# Substitutions in a nanobody against a putative PepSY-like beta-lactamase inhibitor

The target was a putative PepSY-like beta-lactamase inhibitor from Coprobacter.

Target sequence: MKKMMMLMVFLASAVLAFSATKGSEKPIPFEKLPKMAQEFIHTHFKGVKVVKCEVESPWTQFDVRMANGYELEFDRAGNWTEIQKEKGGISSSILGVLPQRSYSYLQSNYSGVSVEKIERQKKGFKVSLNTQPEETEIHFSKDGRFLSKKVD

Starting nanobody, numbered sequentially along the chain: EVQLLESGGGLVQPGGSLRLSCAASGFIFSDFRMSWVRQAPGKGPEWVSGINYDGSNTYYADSVKGRFTISRDNSKNTLYLQMNSLRAEDTAVYYCARGGYFDKKKLMKYRGQGTLVTVSS

Structure prediction before any mutation:
């Protein structure tokens, strides 16, 4: 027991050192997420299982995978920084986290088009749409004004 | 948890063909867009091709359009890239990646170890 525990500590230390060069993502329990991230998940994902929570070193970004296919990212303060759902798109209720102006723009110009990712950025928001035949990315200002569109 | 394993690379003469495969596990394959990304020696990564989650839409960089064909078999959790009319400038390590063209962060995070394609006389 004592000898195996010492060996496990050594092996864990060696693996951790090599893993640090691989991207520094570590699983954490849900309770280690920032409180605001926990509240966000409880508010928007009632009854949905959390599959995995991870933190990027040194505790600068928190990644969450939900059983219904959502992938979420949060900053240290627990503010969402990315919400992604490809198949079926992000629900209209969750899209309500965008400024009202941006939500209205999407309703008016892309009715019936799935929003697959929203990202919070320094300059505003980036929204990825499942358009055909090319994918579309919309950039919004912090207050939700349309800034630009990219198609590829 | 997310695992992507590329295969099918090798040495081929100009004008030749190769078919790359990517075995996916650790996620629901049919829920995600998939891409091929390549990196030539001394160059930054270049997105090559993408496919939506059910295979109904495919996308190609201008440099490969008409020569490469991306496909997927969701029943086998496998992504493919058929590469025809290969040129020296196609020489690169090819990565299978989870995500679309606009998912650059995720493409860097969720990719395999790569398979080397060398096009040389």
């Amino acid at each position: 027991m004592k000898k195996m525990m010492m060996l496990m500590v050594f092996l864990a230390s060696a693996v951790l050192a090599f893993s640090a060069t691989k991207g520094s993502e570590k699983p954490i329990p849900f309770e280690k997420l920032p409180k605001m991230a926990q509240e966000f998940i409880h508010t928007h994902f009632k009854g949905v299982k959390v599959v995995k929570c991870e933190v990027e070193s040194p505790w600068t970004q928190f990644d969450v995978r939900m059983a219904n296919g959502y992938e979420l990212e949060f900053d240290r303060a627990g503010n969402w920084t990315e919400i992604q759902k490809e198949k079926g798109g992000i629900s209209s209720s969750i899209l309500g986290v965008l400024p009202q102006r941006s939500y209205s723009y999407l309703q008016s110009n892309y009715s019936g088009v799935s929003v697959e990712k929203i990202e919070r950025q320094k300059k505003g928001f980036k929204v990825s749409l499942n358009t055909q035949p090319e994918e579309t990315e919309i950039h919004f200002s912090k207050d939700g004004r349309f800034l630009s569109k990219k198609v590829d | 948890e997310v695992q992507l394993l590329e295969s099918g690379g090798g040495l081929v003469q100009p004008g030749g063909s190769l078919r790359l495969s990517c075995a996916a596990s650790g996620f629901i394959f049919s829920d995600f867009r998939m891409s091929w990304v390549r990196q030539a020696p001394g160059k930054g990564p270049e997105w090559v091709s993408g496919i939506n989650y059910d295979g109904s839409n495919t996308y190609y960089a201008d440099s490969v359009k008409g020569r490469f064909t991306i496909s997927r078999d969701n029943s086998k959790n496998t992504l493919y890239l058929q590469m025809n009319s290969l040129r020296a400038e196609d020489t690169a390590v090819y990565y299978c990646a989870r995500g679309g063209y606009f998912d650059k962060k995720k493409l860097m995070k969720y990719r395999g170890q790569g398979t080397l394609v060398t096009v040389s006389s």

All structures and binding effects were predicted by computation, and none was measured experimentally.

## Step 1: Aspartate 31 to serine and arginine 98 to leucine

Changing aspartate 31 to serine in CDR1 and arginine 98 to leucine in CDR3 was predicted to weaken binding, so the starting design remained the parent sequence. Asp31 had formed a salt bridge with target Lys87, and Arg98 with target Glu71. The variant could not be placed reliably on the target. Lost charge pairing was a plausible cause, although the substitutions were not separated.

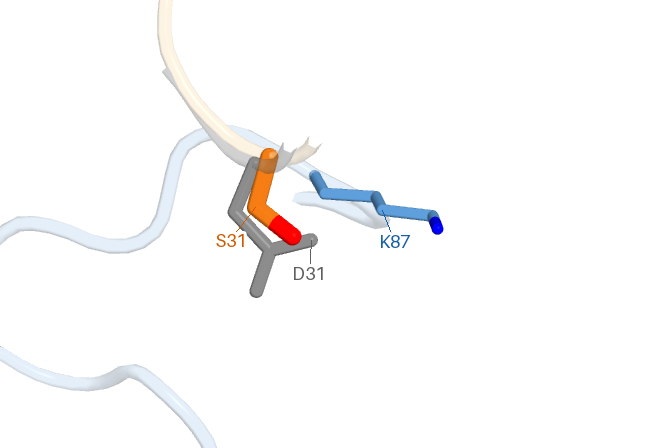
Aspartate 31 to serine near target Lys87, overlaid on the parent pose, with the old side chain gray, the new one orange and target residues blue. In every panel, a dashed line is a polar contact in that particular model; a bond that most other predictions lack is treated as absent in the text.

## Step 2: Aspartate 31 to arginine

Aspartate 31 to arginine left predicted binding about the same and was not kept. Arg31 still lay against target Lys87 but lost the salt bridge, while binder Tyr59 gained a hydrogen bond to the backbone of target Pro133. Tolerance of a reversed charge suggested that this salt bridge was dispensable.

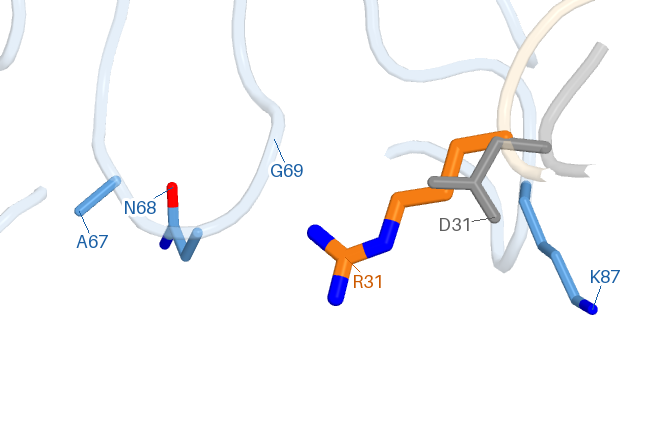
Aspartate 31 to arginine, with target Ala67, Asn68, Gly69 and Lys87.

## Step 3: Phenylalanine 102 to leucine and lysine 105 to glutamate

Together, the CDR3 substitutions phenylalanine 102 to leucine and lysine 105 to glutamate were predicted to weaken binding, and both were dropped. Phe102 had rested against target residues 135 to 137 and 150 to 152. Lys105 had made a hydrogen bond to target Gln61 and a salt bridge with target Glu73. No dependable model of the complex emerged. Glu105 may have been repelled by Glu73, but its effect was not isolated.

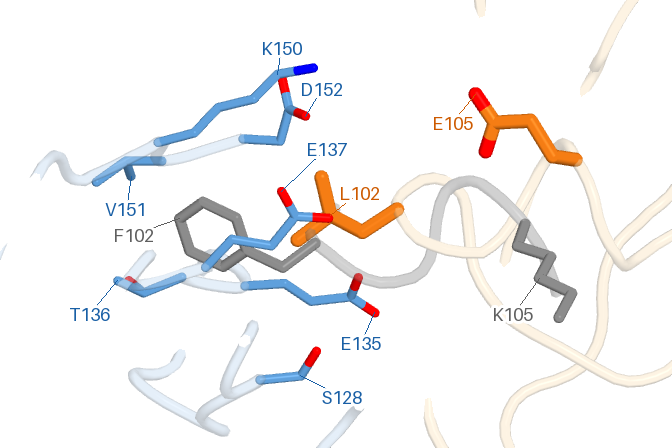
Phenylalanine 102 to leucine and lysine 105 to glutamate, with target residues including Glu135, Glu137, Lys150 and Asp152.

## Step 4: Lysine 106 to phenylalanine

Lysine 106 to phenylalanine, in CDR3, weakened predicted binding, and the parent sequence stood. Lys106 had formed salt bridges with target Glu71 and Glu82 and a hydrogen bond to target Gln84. The variant's placement was uncertain, but a nonpolar ring could supply none of these interactions, which probably explained the result.

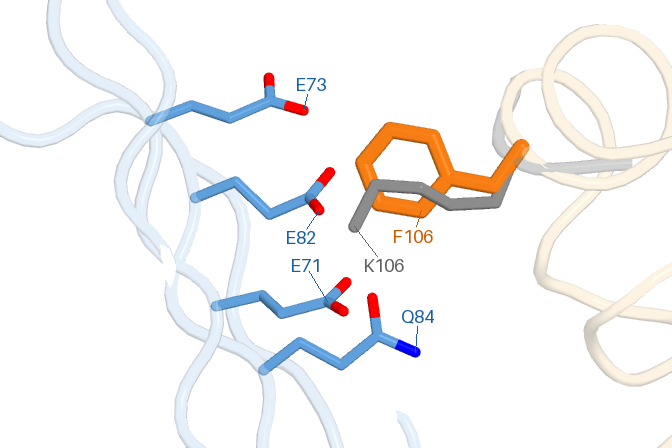
Lysine 106 to phenylalanine, overlaid on the parent pose, with target Glu71, Glu73, Glu82 and Gln84.

## Step 5: Serine 30 to glycine and aspartate 103 to asparagine

Serine 30 to glycine in CDR1, combined with aspartate 103 to asparagine in CDR3, made little difference to predicted binding and was not adopted. Residue 30 only grazed target Lys87 in either form. Asp103 had a salt bridge with target Lys117 and a hydrogen bond to target Gln84, but sat near the like charge of target Glu86. Asn103 simply hydrogen-bonded to Lys117.

The binder shifted, gaining hydrogen bonds from its Tyr53 to target Glu116 and the Glu86 backbone, while losing contacts such as that of its Phe32 with target Glu71. These changes may have offset one another.

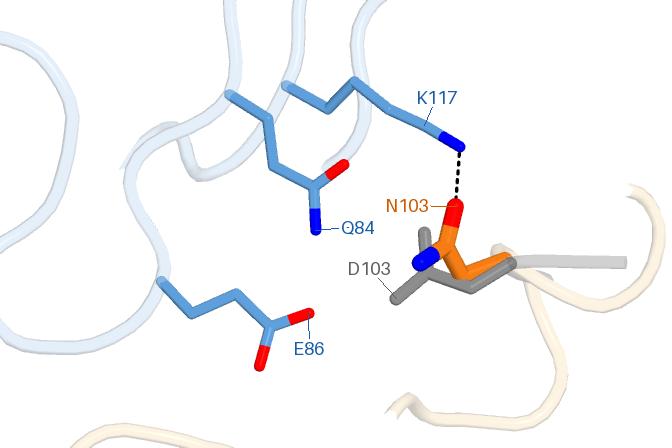
Aspartate 103 to asparagine, with the parent overlaid on the new pose beside target Gln84, Glu86 and Lys117.

## Step 6: Lysine 109 to aspartate

Weaker binding was predicted for lysine 109 to aspartate, which was discarded. In the parent sequence, this CDR3 lysine paired with target Glu25 and Asp63. The variant had no reliable pose, and a carboxylate facing those acidic residues would probably have turned attraction into repulsion.

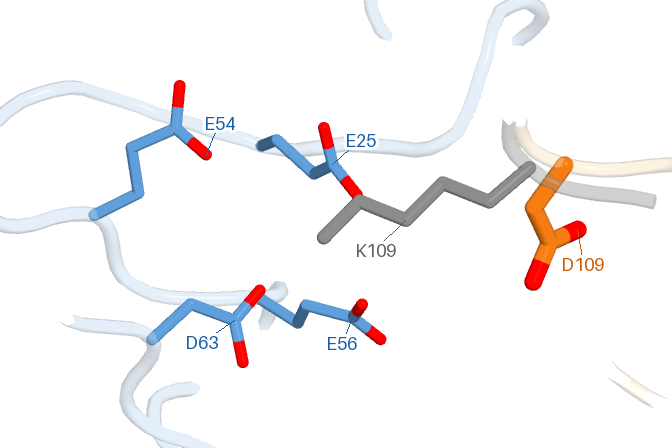
Lysine 109 to aspartate, overlaid on the parent pose, with target Glu25, Glu54, Glu56 and Asp63.

## Step 7: Glycine 99 to arginine

Glycine 99 to arginine, in CDR3, was predicted to weaken binding and was not retained. Gly99 had made only marginal contact with target Glu86, and the variant could not be positioned with confidence, so contacts did not explain the result. The loop may have needed glycine's small size or backbone flexibility.

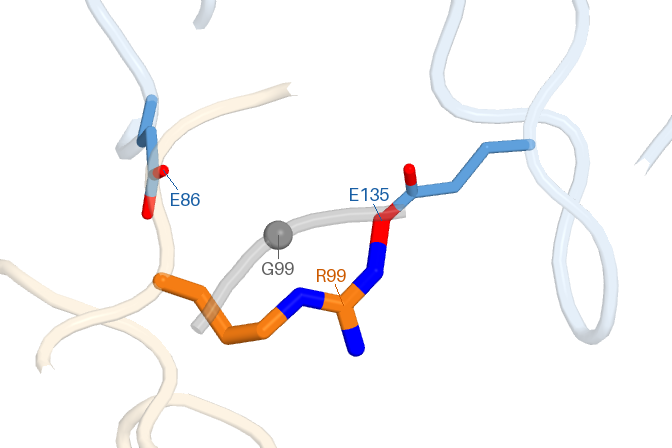
Glycine 99 to arginine, with target Glu86 and Glu135.

## Step 8: Aspartate 103 to serine

With aspartate 103 changed to serine, predicted binding was essentially unaltered, and the parent sequence was kept. Ser103 replaced the salt bridge to target Lys117 with a hydrogen bond and lost the bond to target Gln84. Binder Glu1 also lost its salt bridge with target Lys52. Removal of the negative charge near target Glu86 may have compensated, along with the same binder Tyr53 hydrogen bonds seen in step 5.

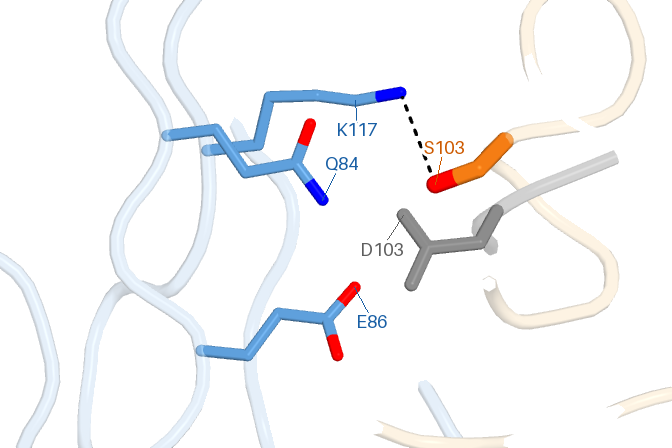
Aspartate 103 to serine, with target Gln84, Glu86 and Lys117.

## Step 9: Lysine 105 to threonine

Changing lysine 105 to threonine weakened predicted binding, so the lysine stayed. The variant yielded no trustworthy pose. Short, neutral threonine could not reproduce the salt bridge with target Glu73 and may not have reached target Gln61. This suggested that losing the lysine was costly even without the charge reversal of step 3.

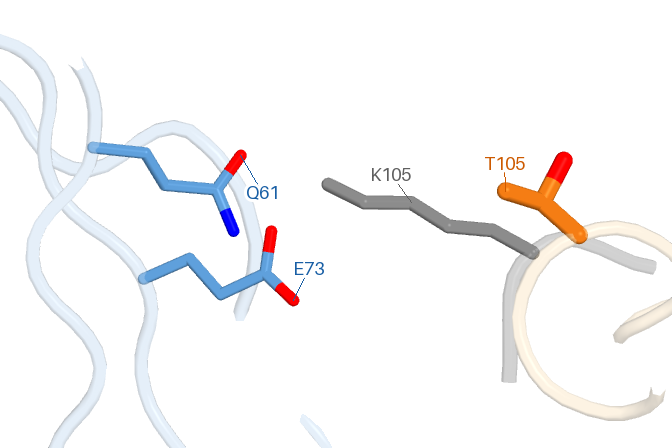
Lysine 105 to threonine, overlaid on the parent pose, with target Gln61 and Glu73.

## Step 10: Aspartate 31 to glutamate and phenylalanine 102 to methionine

Aspartate 31 to glutamate together with phenylalanine 102 to methionine was predicted to strengthen binding, and the variant became the parent sequence. Glu31 lay against target Lys87 without the earlier salt bridge. Met102 kept contact with target Glu135, Glu137 and Asp152, but not Thr136, Lys150 or Val151. The binder moved, and its Lys105 gained a salt bridge with target Glu82. The more flexible side chains may have allowed a better overall fit, but neither could be credited alone.

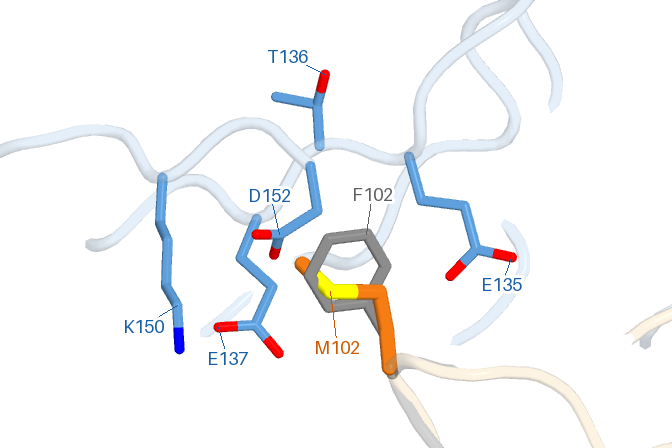
Phenylalanine 102 to methionine, with the earlier binder overlaid on the new pose beside target Glu135, Thr136, Glu137, Lys150 and Asp152.

## Step 11: Aspartate 103 to asparagine

Made alone in the new parent sequence, aspartate 103 to asparagine was predicted to weaken binding and was rejected. It removed the charge that paired with target Lys117, and the complex could not be modelled confidently. The same substitution had been tolerated alongside Gly30 in step 5, so the value of Asp103 appeared to depend on the surrounding sequence and pose.

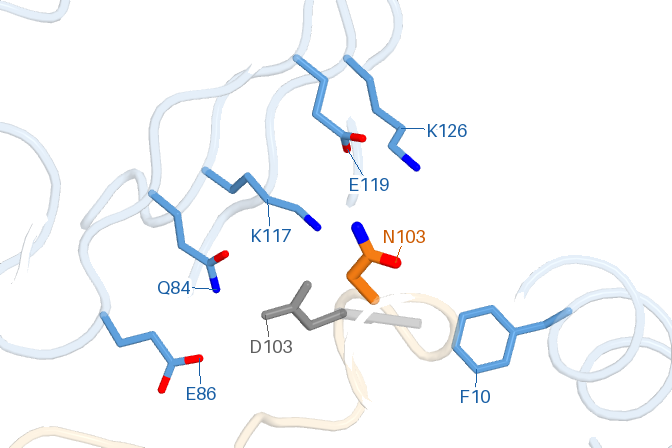
Aspartate 103 to asparagine, overlaid on the parent pose, with target residues including Gln84, Glu86 and Lys117.

## Step 12: Tyrosine 59 to arginine

Tyrosine 59 to arginine, in CDR2, strengthened predicted binding and was carried forward. Tyr59 had scarcely reached target Pro133, whereas Arg59 lay against target Glu134 and hydrogen-bonded to the backbone of target Asp152. As the pose adjusted, binder Asn57 gained a hydrogen bond to the Pro133 backbone, although binder Lys105 lost its link to target Glu82. A long, positive hydrogen-bond donor probably suited this acidic patch.

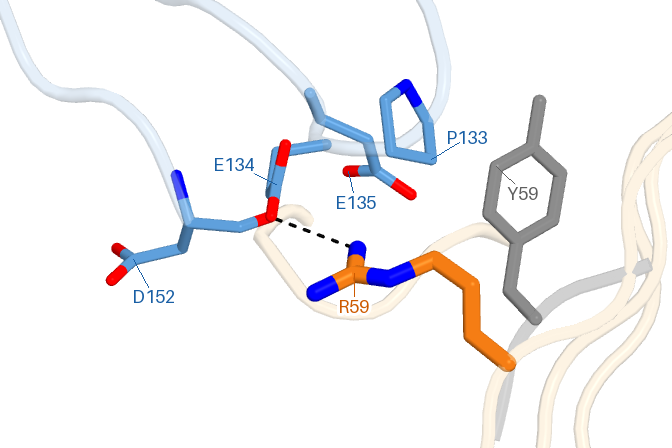
Tyrosine 59 to arginine, with target Pro133, Glu134, Glu135 and Asp152.

## Step 13: Asparagine 52 to lysine

Stronger binding was predicted for asparagine 52 to lysine, in CDR2, and it joined the parent sequence. Asn52 had only brushed target Gln132. The lysine hydrogen-bonded to target Asn130 and the backbone of target Thr131, while binder Arg33 and Asn57 lost their hydrogen bonds to Asn130 and Gln132, respectively. Its greater reach into this target loop apparently outweighed those losses.

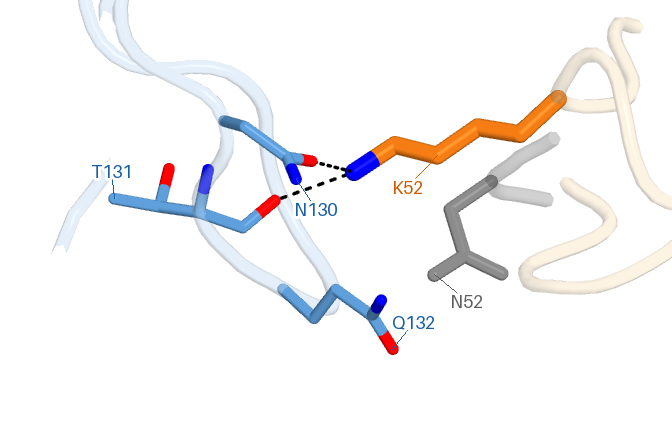
Asparagine 52 to lysine, with target Asn130, Thr131 and Gln132.

## Step 14: Arginine 59 to tyrosine and methionine 102 to leucine

Arginine 59 to tyrosine combined with methionine 102 to leucine was predicted to weaken binding greatly, and neither was kept. Tyr59 lost the hydrogen bond to the target Asp152 backbone. Leu102 still touched target Glu137 and Asp152 but no longer Glu135 or Lys150. In the shifted pose, binder Glu31 also lost a salt bridge that it had acquired with target Lys85. Step 12 suggested that removing the arginine contributed, while leucine's share remained unresolved.

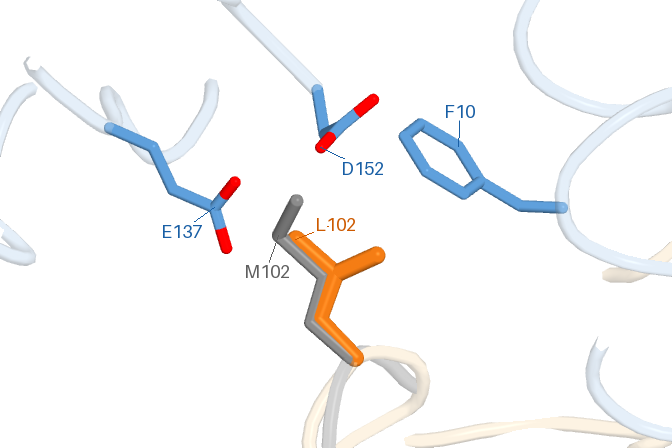
Methionine 102 to leucine, with the parent overlaid on the new pose beside target Phe10, Glu137 and Asp152.

## Step 15: Serine 30 to glutamine

Serine 30 to glutamine had no appreciable effect on predicted binding and was set aside. Like serine, glutamine made only glancing contact with target Lys87, consistent with a peripheral position. Elsewhere, binder Tyr53 gained contact with target Glu86, and the backbone of binder Gly26 lost a hydrogen bond to target Arg65.

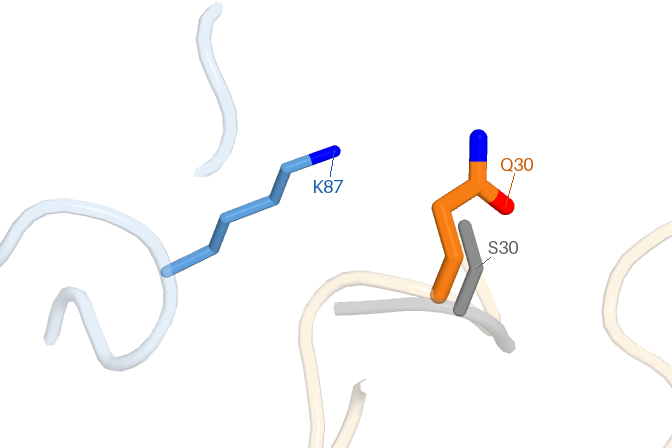
Serine 30 to glutamine, with target Lys87.

## Step 16: Methionine 102 to aspartate

Predicted binding stayed about level on changing methionine 102 to aspartate, and the parent sequence was retained. Asp102 gave up methionine's packing against target Glu135, Glu137, Lys150 and Asp152, and brought a like charge close to Glu137. However, the binder repositioned, and its Lys52 gained salt bridges with target Glu116 and Glu135, which may have balanced the local cost.

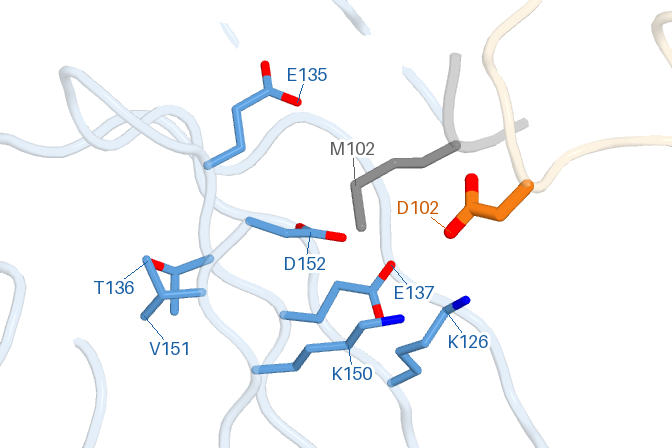
Methionine 102 to aspartate, with target residues including Lys126, Glu135, Glu137, Lys150 and Asp152.

## Step 17: Arginine 59 to tryptophan

Arginine 59 to tryptophan was predicted to weaken binding and was not adopted. Trp59 rested against target Glu135 but lacked the hydrogen bond to the target Asp152 backbone. The pose changed, and binder Lys52 lost its bond to the target Thr131 backbone while gaining salt bridges with target Glu116 and Glu135. As with tyrosine, an aromatic ring seemed less suited to this acidic patch than arginine.

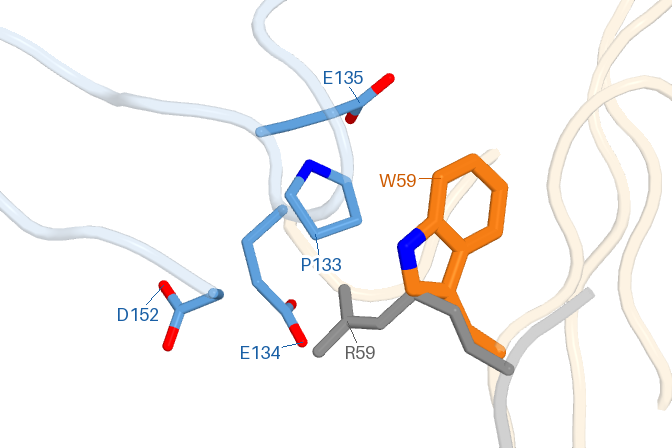
Arginine 59 to tryptophan, with target Pro133, Glu134, Glu135 and Asp152.

## The final design and what the predictions favored

The best design was the parent sequence established in step 13, which combined aspartate 31 to glutamate, asparagine 52 to lysine, tyrosine 59 to arginine and phenylalanine 102 to methionine. It was predicted to bind far more strongly than the starting design, and its interface was modelled with moderate confidence.

Final sequence: EVQLLESGGGLVQPGGSLRLSCAASGFIFSEFRMSWVRQAPGKGPEWVSGIKYDGSNTRYADSVKGRFTISRDNSKNTLYLQMNSLRAEDTAVYYCARGGYMDKKKLMKYRGQGTLVTVSS

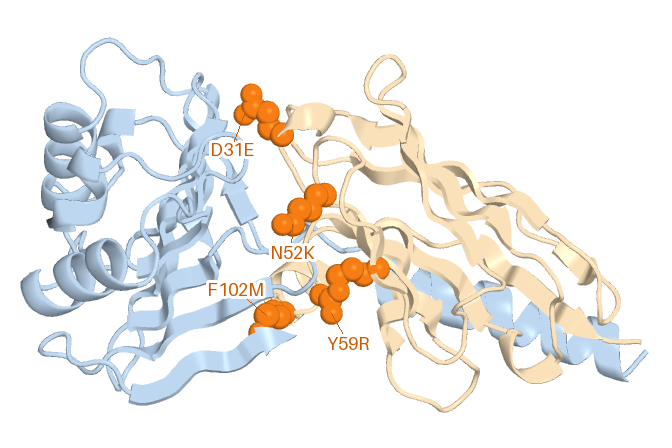
The final complex, with the target pale blue, the binder pale orange and side chains that differ from the start as orange spheres.

The predictions favored positive side chains facing the target's acidic strands. In the final model, binder Lys106 paired with target Glu73 and Glu82, and binder Lys109 with target Glu25, Glu56 and Asp63. Binder Arg33 and Arg98 also formed salt bridges, although neither was tested alone. Framework contacts with the target's N-terminal helix were likewise untested.

The gains traceable to single substitutions came from long, positive hydrogen-bond donors in CDR2, with binder Lys52 reaching target Asn130 and Thr131, and binder Arg59 reaching target Asp152. Binder positions 30 and 31 tolerated varied side chains. Methionine at 102 was favored together with Glu31, but aspartate fared similarly, so hydrophobic packing there did not appear essential.

Within the binder, the predictions favored keeping glycine at 99, lysine at 105, 106 and 109, and aspartate at 103 once Glu31 and Met102 were present. They disfavored neutral or acidic replacements for those lysines, a bulky arginine at 99 and aromatic rings at 59.